Antibody Fv design against a lipocalin-like domain-containing protein

Target sequence: MKKTALLVLILLIQFSYSQETKISKAELLKAFNETIVQKEKGIINTNSNPWFTDNTNENYFKKDTITLKNAKSYKRDYCKIINWNFYKKDAFCIGNADYCNEPPSQKVTTENDWIKLNVEKEENYLIIELFNQNKLIDKFKILSLEKKESEYEKGKMDYILKLKRLTE

Starting Fv, numbered sequentially along each chain: VH: QVQLVQSGAEVKKPGASVKVSCKASGYDFLDFKIHWVRQAPGQRLEWMGWIDIGFVVEKYSQKFQGRVTITRDTSASTAYMELSSLRSEDTAVYYCAGFVTDTTVSDALDYWGQGTLVTVSS VL: DIQMTQSPSTLSASVGDRVTITCRASQSIYGELAWYQQKPGKAPKLLIYDATSLQSGVPSRFSGSGSGTEFTLTISSLQPDDFATYYCQQHASRPYTFGQGTKVEIK

Predicted structure:
């Protein structure tokens, strides 16, 4: 009885520690940096390695919780996609793609698609601020970052990043 | 070679403002992130704020919010820090310091200016 | 604000000594800590970034360790050039606070 209560208490203490922020600003930026693709020197790389998310019904812009994935091979149930195409650890281009019909379409990139990312630590969590042309356009709390070895490319990592939008 | 070169020493009266310049060279100015840090005599270093040059995003220490303004002039490859409503306790050496954003994942301050002594006396 | 506390405030040592300086944060900063060396009349110089990584051009006798709230700067064999004041800085959360410094003096 008392031994069982002690074990439960130990597990609760360990669970409490797991509720704190699990990732540092440096770890997050390193994850973004590792996914930057370089195919040829001095050429814009058109084969991106994006962090991608479901944009069915424009849900990327409307939902509070956003799940971004960076993986070489990943099954998905959606054909409308928002991509974060990092070209620096703290800067990316938003891609807006529609594969629901033939031929596939992609929104033409404009000045509004170039995003600067700033990461700040609050007391117990990280905040991502997104800027376009020096104007804050989005703000997120980091919920989690999962990292696991890729099934399809030895030595590469797959990532799942969960965000909670703060104030629309 | 990356260098940060600051303007010269200044003597100010209480209530005045001071504007310190920081000229960056050795890399594309738009890739710099410039911090301002001061050190009063015999005291620890104190962070004041930063600017991301390329995206013109600034953040300030709450202690200095409302009194400090950090700006840049891309044609001169120069960042500026202006501190207003000066008091005697603002007497310090003011440093600009920073890094180039595309060569590091760290926010550590790789490069430092030589410092600018600002003396506030009546 | 995250408080950074260094110990000791002053340290007397001889050339060849192993020197250890400790920095403690009032809350977790993970590994987002830098160490700087400052000599009188000079700007600080970066030694260690991200708690453990040696800056380019810094002698290998310098090393950093720690994570979370407790961090250590070690000089494995003190040299005459190493007599200076050392500061830690956290860069996890604004304002990016510095420790009060540790002056390393000749014994």
């Amino acid at each position: 009885m008392k031994k069982t209560a002690l074990l439960v208490l130990i597990l609760l203490i360990q669970f409490s520690y797991s509720q704190e922020t699990k990732i540092s600003k440096a770890e997050l930026l390193k994850a973004f940096n590792e996914t930057i693709v370089q195919k040829e020197k001095g050429i814009i790389n058109t084969n991106s390695n994006p962090w991608f998310t479901d944009n069915t019904n424009e849900n990327y812009f409307k939902k509070d919780t956003i799940t971004l994935k960076n993986a070489k091979s990943y099954k998905r149930d959606y054909c409308k996609i928002i991509n974060w195409n990092f070209y620096k650890k703290d800067a990316f281009c938003i891609g807006n793609a529609d594969y629901c019909n033939e031929p596939p379409s992609q929104k033409v990139t404009t000045e509004n698609d170039w995003i600067k990312l700033n990461v700040e630590k609050e007391e117990n969590y990280l905040i991502i601020e997104l800027f376009n042309q020096n104007k804050l356009i989005d703000k997120f709390k980091i919920l989690s970052l999962e990292k696991k070895e890729s099934e399809y490319e030895k030595g590469k990592m797959d990532y799942i990043l969960k965000l909670k939008r703060l104030t629309e | 070679q990356v260098q940060l070169v600051q303007s010269g020493a200044e003597v100010k009266k209480p209530g005045a403002s001071v504007k310190v310049s920081c000229k960056a060279s050795g890399y594309d100015f738009l890739d710099f992130k410039i911090h301002w840090v001061r050190q009063a005599p015999g005291q620890r270093l104190e962070w004041m704020g930063w600017i991301d040059i390329g995206f013109v995003v600034e953040k300030y220490s709450q202690k200095f919010q409302g009194r400090v303004t950090i700006t840049r002039d891309t044609s001169a490859s120069t960042a500026y820090m202006e501190l207003s409503s000066l008091r005697s306790e603002d007497t310090a050496v003011y440093y600009c310091a920073g890094f180039v954003t595309d060569t590091t994942v760290s926010d550590a301050l790789d490069y430092w200016g030589q410092g600018t002594l600002v003396t506030v006396s009546s | 604000d995250i408080q950074m506390t260094q110990s000791p405030s002053t340290l007397s040592a001889s050339v060849g000594d192993r020197v250890t300086i400790t920095c403690r944060a009032s809350q977790s900063i993970y590994g987002e800590l830098a160490w700087y060396q400052q000599k009188p009349g000079k700007a600080p110089k970066l030694l260690i970034y991200d708690a453990t990584s040696l800056q380019s051009g810094v002698p290998s006798r310098f090393s950093g360790s720690g994570s979370g709230t407790e961090f250590t700067l070690t000089i494995s064999s003190l040299q005459p050039d190493d007599f200076a004041t050392y500061y830690c800085q956290q860069h996890a959360s604004r304002p990016y606070t510095f420790g009060q410094g540790t002056k390393v003096e000749i014994k």

All structures and binding effects here are computed estimates that await experimental confirmation.

1. The first candidate carries heavy-chain D52N in CDR-H2. The starting design cannot be placed reliably on the target, so Asp52 has no assignable contacts. With D52N, predicted binding weakens. Asn52 cannot be placed either, leaving no structural explanation, and the starting Fv remains the working design.

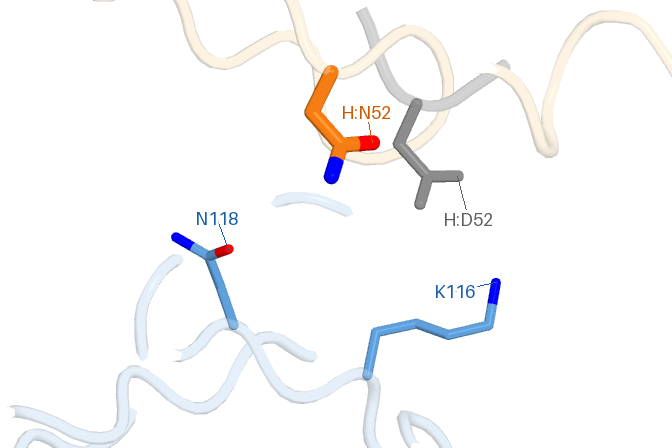
Heavy-chain D52N, with the old side chain in gray, the new one in orange, and target Lys116 and Asn118 in blue. Throughout, dashed lines are the polar contacts of just the one model drawn; only those that persist from model to model count as bonds in the text.

2. Light-chain A92V changes a CDR-L3 alanine whose contacts are likewise unknown. After A92V, the binder is expected to bind far more tightly. The complex now has a well-defined arrangement, in which Val92 rests against target Lys121 and their backbones share a hydrogen bond. Alanine has the same backbone groups, so valine probably helps by adding packing or steadying the loop. This becomes the working design.

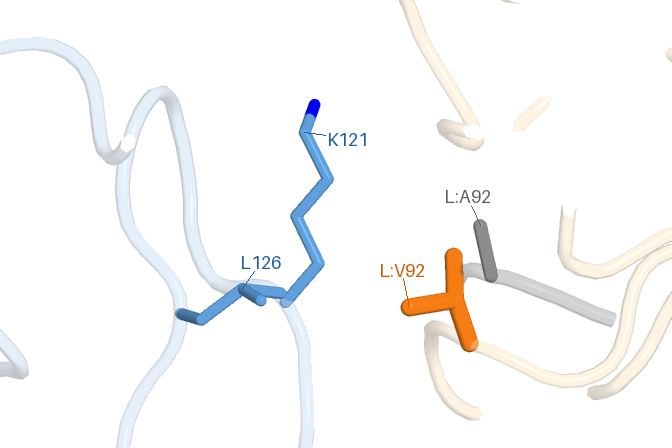
Light-chain A92V beside target Lys121 and Leu126.

3. Heavy-chain V56H/light-chain V92W replaces two valines: the first only grazes target Asn134, while the second packs and hydrogen-bonds with target Lys121. Against the working design, predicted binding is judged far worse. No reliable binding mode remains. Tryptophan may be too bulky for the space valine fills, though the histidine could also be responsible.

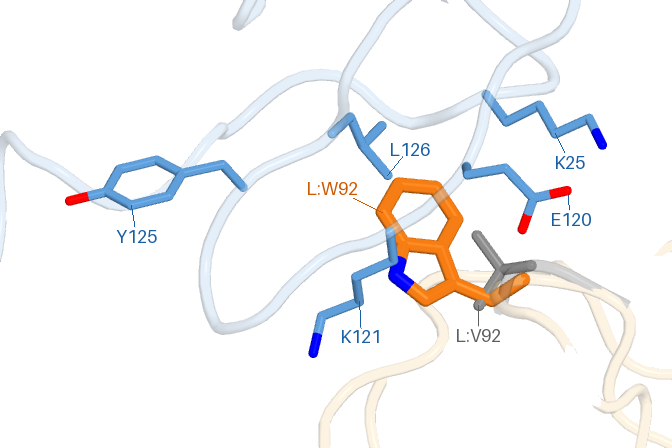
Light-chain V92W overlaid on the earlier design's pose, near target Lys25, Glu120, Lys121, Tyr125 and Leu126.

4. Heavy-chain D52W replaces an aspartate that lies against target Lys116 and forms a salt bridge with it. This candidate is predicted to bind less strongly than the working design. Trp52 touches target Lys116, Asn118 and Phe131, but the salt bridge is gone, and heavy-chain Phe55 loses contact with target Ala91. Broader packing apparently does not make up for those losses.

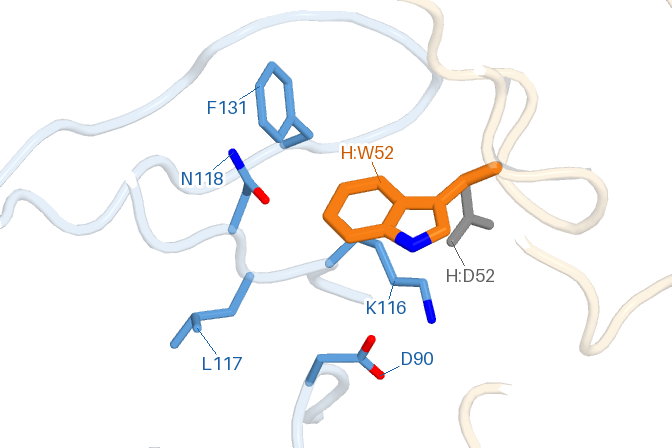
Heavy-chain D52W among target Asp90, Lys116, Leu117, Asn118 and Phe131.

5. Heavy-chain F55V/light-chain Y30N removes two aromatic rings. Phe55, in CDR-H2, sits against target Ala91, Ile115 and Lys116. Tyr30, in CDR-L1, touches target Thr21, Ile23, Ser24, Lys121 and Leu126, and hydrogen-bonds to the Thr21 backbone. With both mutations, modelled binding weakens sharply. The Fv no longer settles convincingly on the target. Lost ring packing is a plausible cause, but this pair cannot show which ring matters.

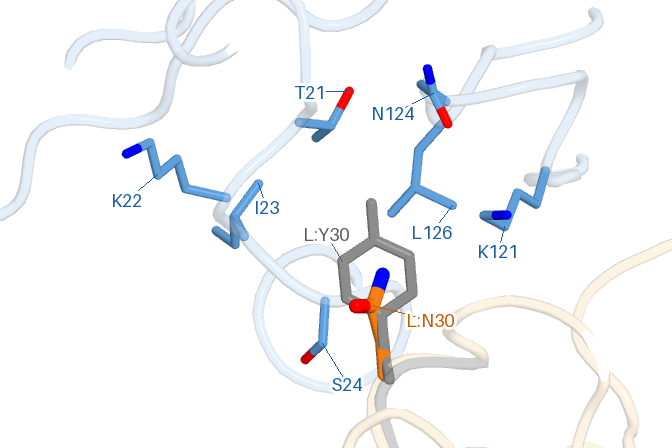
Light-chain Y30N overlaid on the earlier design's pose, near target Thr21, Ile23, Ser24, Lys121 and Leu126.

6. Heavy-chain F55I alone replaces the ring that meets target Ala91, Ile115 and Lys116. After F55I, the binder is expected to bind much more loosely. Ile55 touches target Lys116 and Phe131 but misses Ala91 and Ile115. Packing is also lost between heavy-chain Asp52 and target Lys116, and between heavy-chain Lys59 and target Phe131. Hydrophobicity alone seems insufficient here, and the reach and flat shape of phenylalanine probably matter.

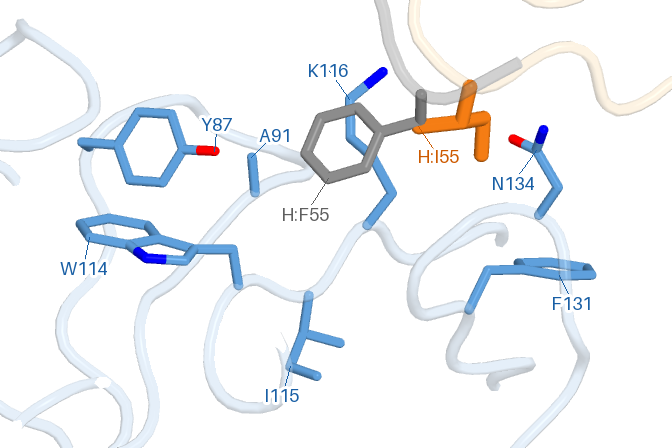
Heavy-chain F55I among target Ala91, Trp114, Ile115, Lys116 and Phe131.

7. Heavy-chain D31P replaces a CDR-H1 aspartate that forms a salt bridge with target Lys88. Compared with the working design, its computed binding is judged worse. Pro31 makes no persistent contact with the target. The missing charge pair is the simplest explanation, although proline may also constrain the loop.

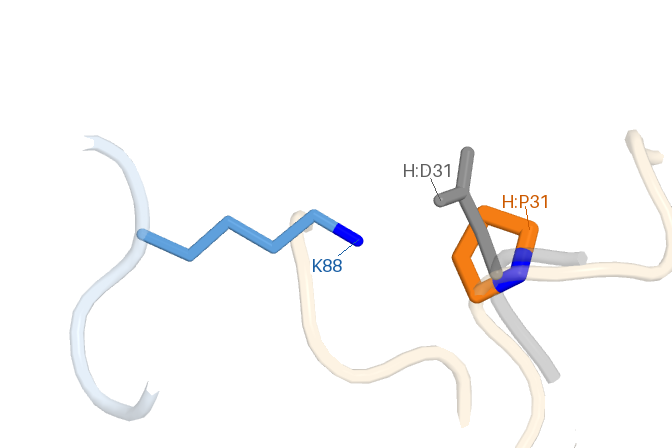
Heavy-chain D31P beside target Lys88.

8. Heavy-chain D52S/D107Y replaces two acids: Asp52 pairs with target Lys116, and Asp107, in CDR-H3, with target Lys25. The candidate is predicted to bind far less strongly than the working design. Its position on the target becomes uncertain. Removing both salt bridges probably costs too much on this lysine-rich surface, though their shares cannot be separated.

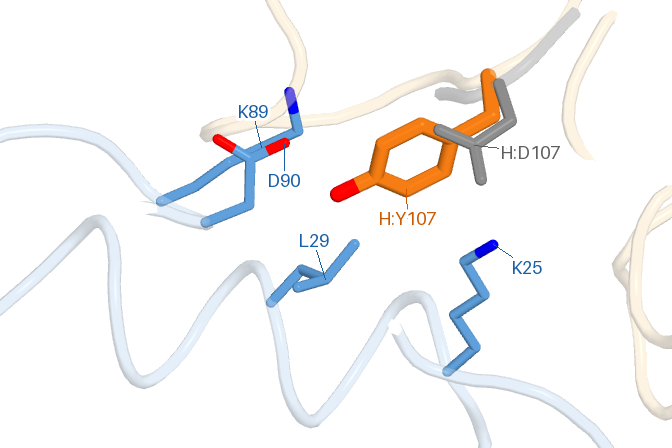
Heavy-chain D107Y overlaid on the earlier design's pose, near target Lys25, Leu29, Lys89 and Asp90.

9. Heavy-chain G54E adds a side chain at a CDR-H2 glycine that has no lasting target contact. With G54E, predicted binding improves. Glu54 forms salt bridges with target Lys41 and Lys88, and both touches and hydrogen-bonds to target Tyr87. Heavy-chain Val57 also gains contact with target Lys116. The carboxylate appears to exploit a basic patch that glycine could not reach. G54E joins light-chain A92V in the working design.

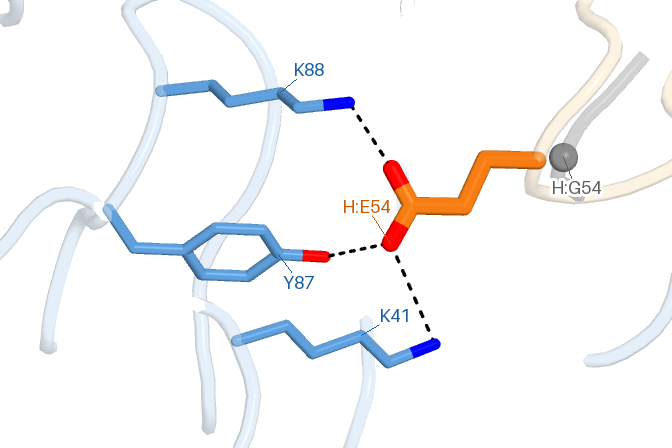
Heavy-chain G54E with target Lys41, Tyr87 and Lys88.

10. Light-chain Y30V/E32F changes two CDR-L1 residues. Tyr30 hydrogen-bonds to the backbone of target Thr21 and covers target Ile23, Ser24, Lys121 and Leu126. Glu32 lies against target Lys25 and hydrogen-bonds to the backbone of target Ala26. After these mutations, the binder is expected to bind far more loosely. No dependable complex emerges. Neither new side chain can form hydrogen bonds, which may contribute, but neither mutation can be blamed individually.

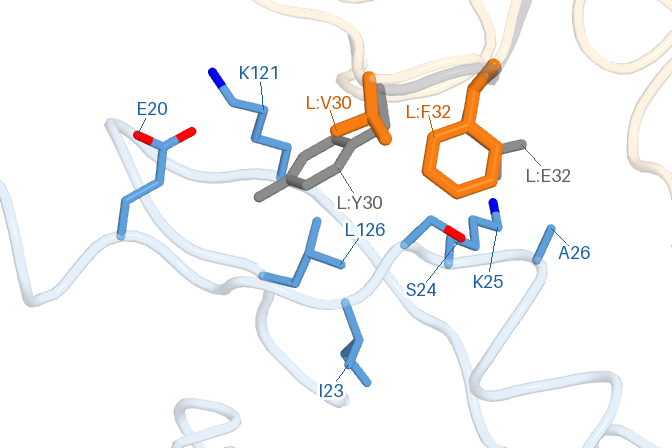
Light-chain Y30V/E32F overlaid on the earlier design's pose, near target Ile23, Ser24, Lys25, Ala26, Lys121 and Leu126.

11. Light-chain G31E/H91D introduces two acids. Gly31, in CDR-L1, has no consistent target contact, while His91, in CDR-L3, hydrogen-bonds through its backbone to target Lys25. Against the working design, predicted binding is judged better. Glu31 hydrogen-bonds to target Ser24, and Asp91 keeps the backbone bond. The backbones of heavy-chain Val105 and Ser106 gain hydrogen bonds to target Lys89, and heavy-chain Asp107 now packs against target Lys25. The new bonds and the extra negative charge may both help. The mutations enter the working design together, their separate effects unknown.

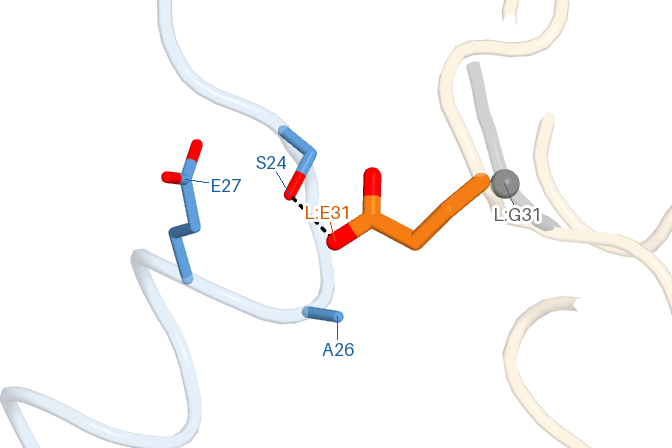
Light-chain G31E with target Ser24, Ala26 and Glu27.

12. Heavy-chain V105I enlarges a CDR-H3 valine that touches target Asn33 and bonds through its backbone to target Lys89. This candidate is predicted to bind about as strongly as the working design. Ile105 keeps both contacts and also reaches target Lys30, which seems to add little. Valine stays.

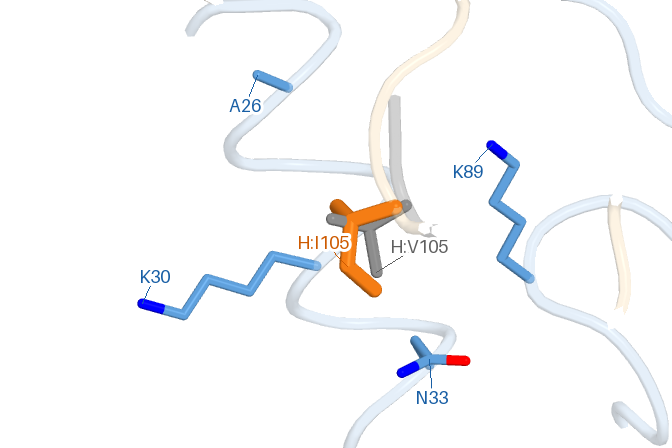
Heavy-chain V105I with target Ala26, Lys30, Asn33 and Lys89.

13. Heavy-chain V105I/light-chain Y30D changes the same valine, beside target Asn33 and Lys89, and the tyrosine spanning target Thr21, Ile23, Ser24, Lys121 and Leu126. With this pair, predicted binding holds roughly steady. Ile105 adds target Leu29 and Lys30 to its contacts, while Asp30 forms salt bridges with target Lys22 and Lys121. Gains elsewhere include a salt bridge from heavy-chain Asp102 to target Lys39, but light-chain Gln27, Ser28 and Ser93 lose interactions with target Lys121. Gains and losses appear to cancel, and neither mutation is kept.

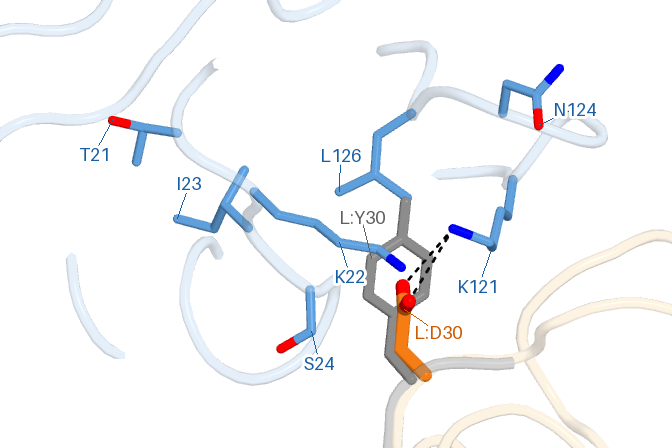
Light-chain Y30D in the double mutant, with target Thr21, Lys22, Ser24 and Lys121.

14. Light-chain Y30D alone replaces that tyrosine, with its broad packing and its hydrogen bond to the backbone of target Thr21. After Y30D, the binder is expected to bind much as before. Asp30 touches target Ser24 and forms a salt bridge with target Lys121. The same neighboring interactions with that lysine disappear, and light-chain Gln27 now touches target Glu123. Charge pairing seems able to stand in for the ring here. The working design keeps tyrosine.

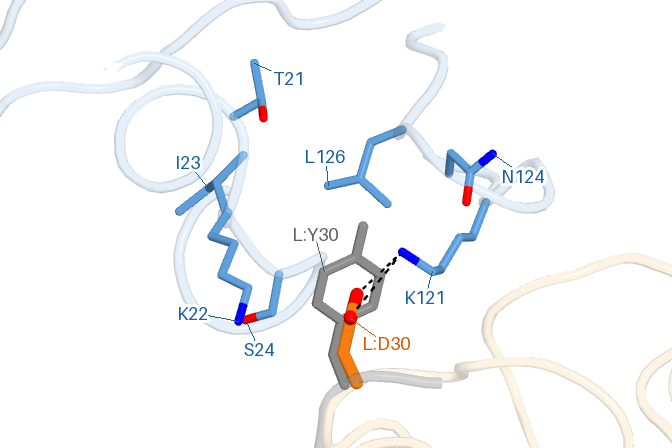
Light-chain Y30D alone, with target Thr21, Ile23, Ser24, Lys121 and Leu126.

The best design is candidate 11, which carries heavy-chain G54E and light-chain G31E/H91D/A92V. It has a confidently modelled interface and is predicted to bind far better than the starting Fv.

Final sequence: VH: QVQLVQSGAEVKKPGASVKVSCKASGYDFLDFKIHWVRQAPGQRLEWMGWIDIEFVVEKYSQKFQGRVTITRDTSASTAYMELSSLRSEDTAVYYCAGFVTDTTVSDALDYWGQGTLVTVSS VL: DIQMTQSPSTLSASVGDRVTITCRASQSIYEELAWYQQKPGKAPKLLIYDATSLQSGVPSRFSGSGSGTEFTLTISSLQPDDFATYYCQQDVSRPYTFGQGTKVEIK

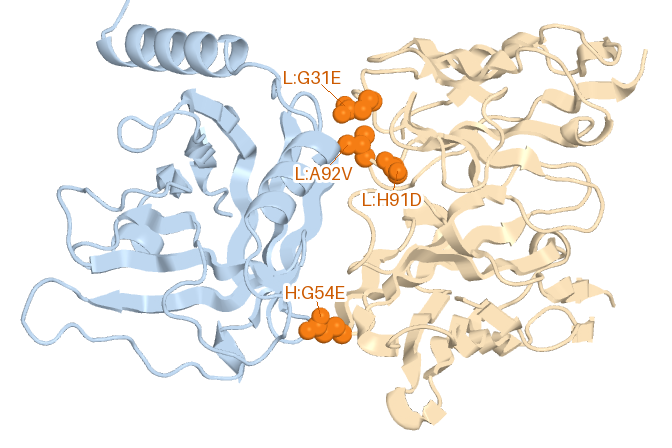
The final complex, with the target in pale blue, the binder in pale orange, and side chains that differ from the start as orange spheres.

The predictions favor acidic side chains facing this target's lysines: heavy-chain Asp31 and Glu54 at target Lys88, with that glutamate also reaching target Lys41, heavy-chain Asp52 at target Lys116, and heavy-chain Asp107 at target Lys25 and Lys89. Light-chain Glu31 and Asp91 are favored as a pair. The charges reverse at target Glu120 and Glu129, which meet light-chain Arg94, a position left untested.

For packing, the predictions favor phenylalanine at heavy-chain 55, against target Ala91, Ile115 and Lys116, and a compact valine at light-chain 92, against target Lys121. Heavy-chain 105 accepts valine or isoleucine, and light-chain 30 accepts tyrosine or aspartate. They argue against removing the heavy-chain acids or putting a branched aliphatic residue at heavy-chain 55. Bulky aromatics at light-chain 32 or 92 and small neutral residues at light-chain 30 are also suspect, though that evidence comes only from paired mutations.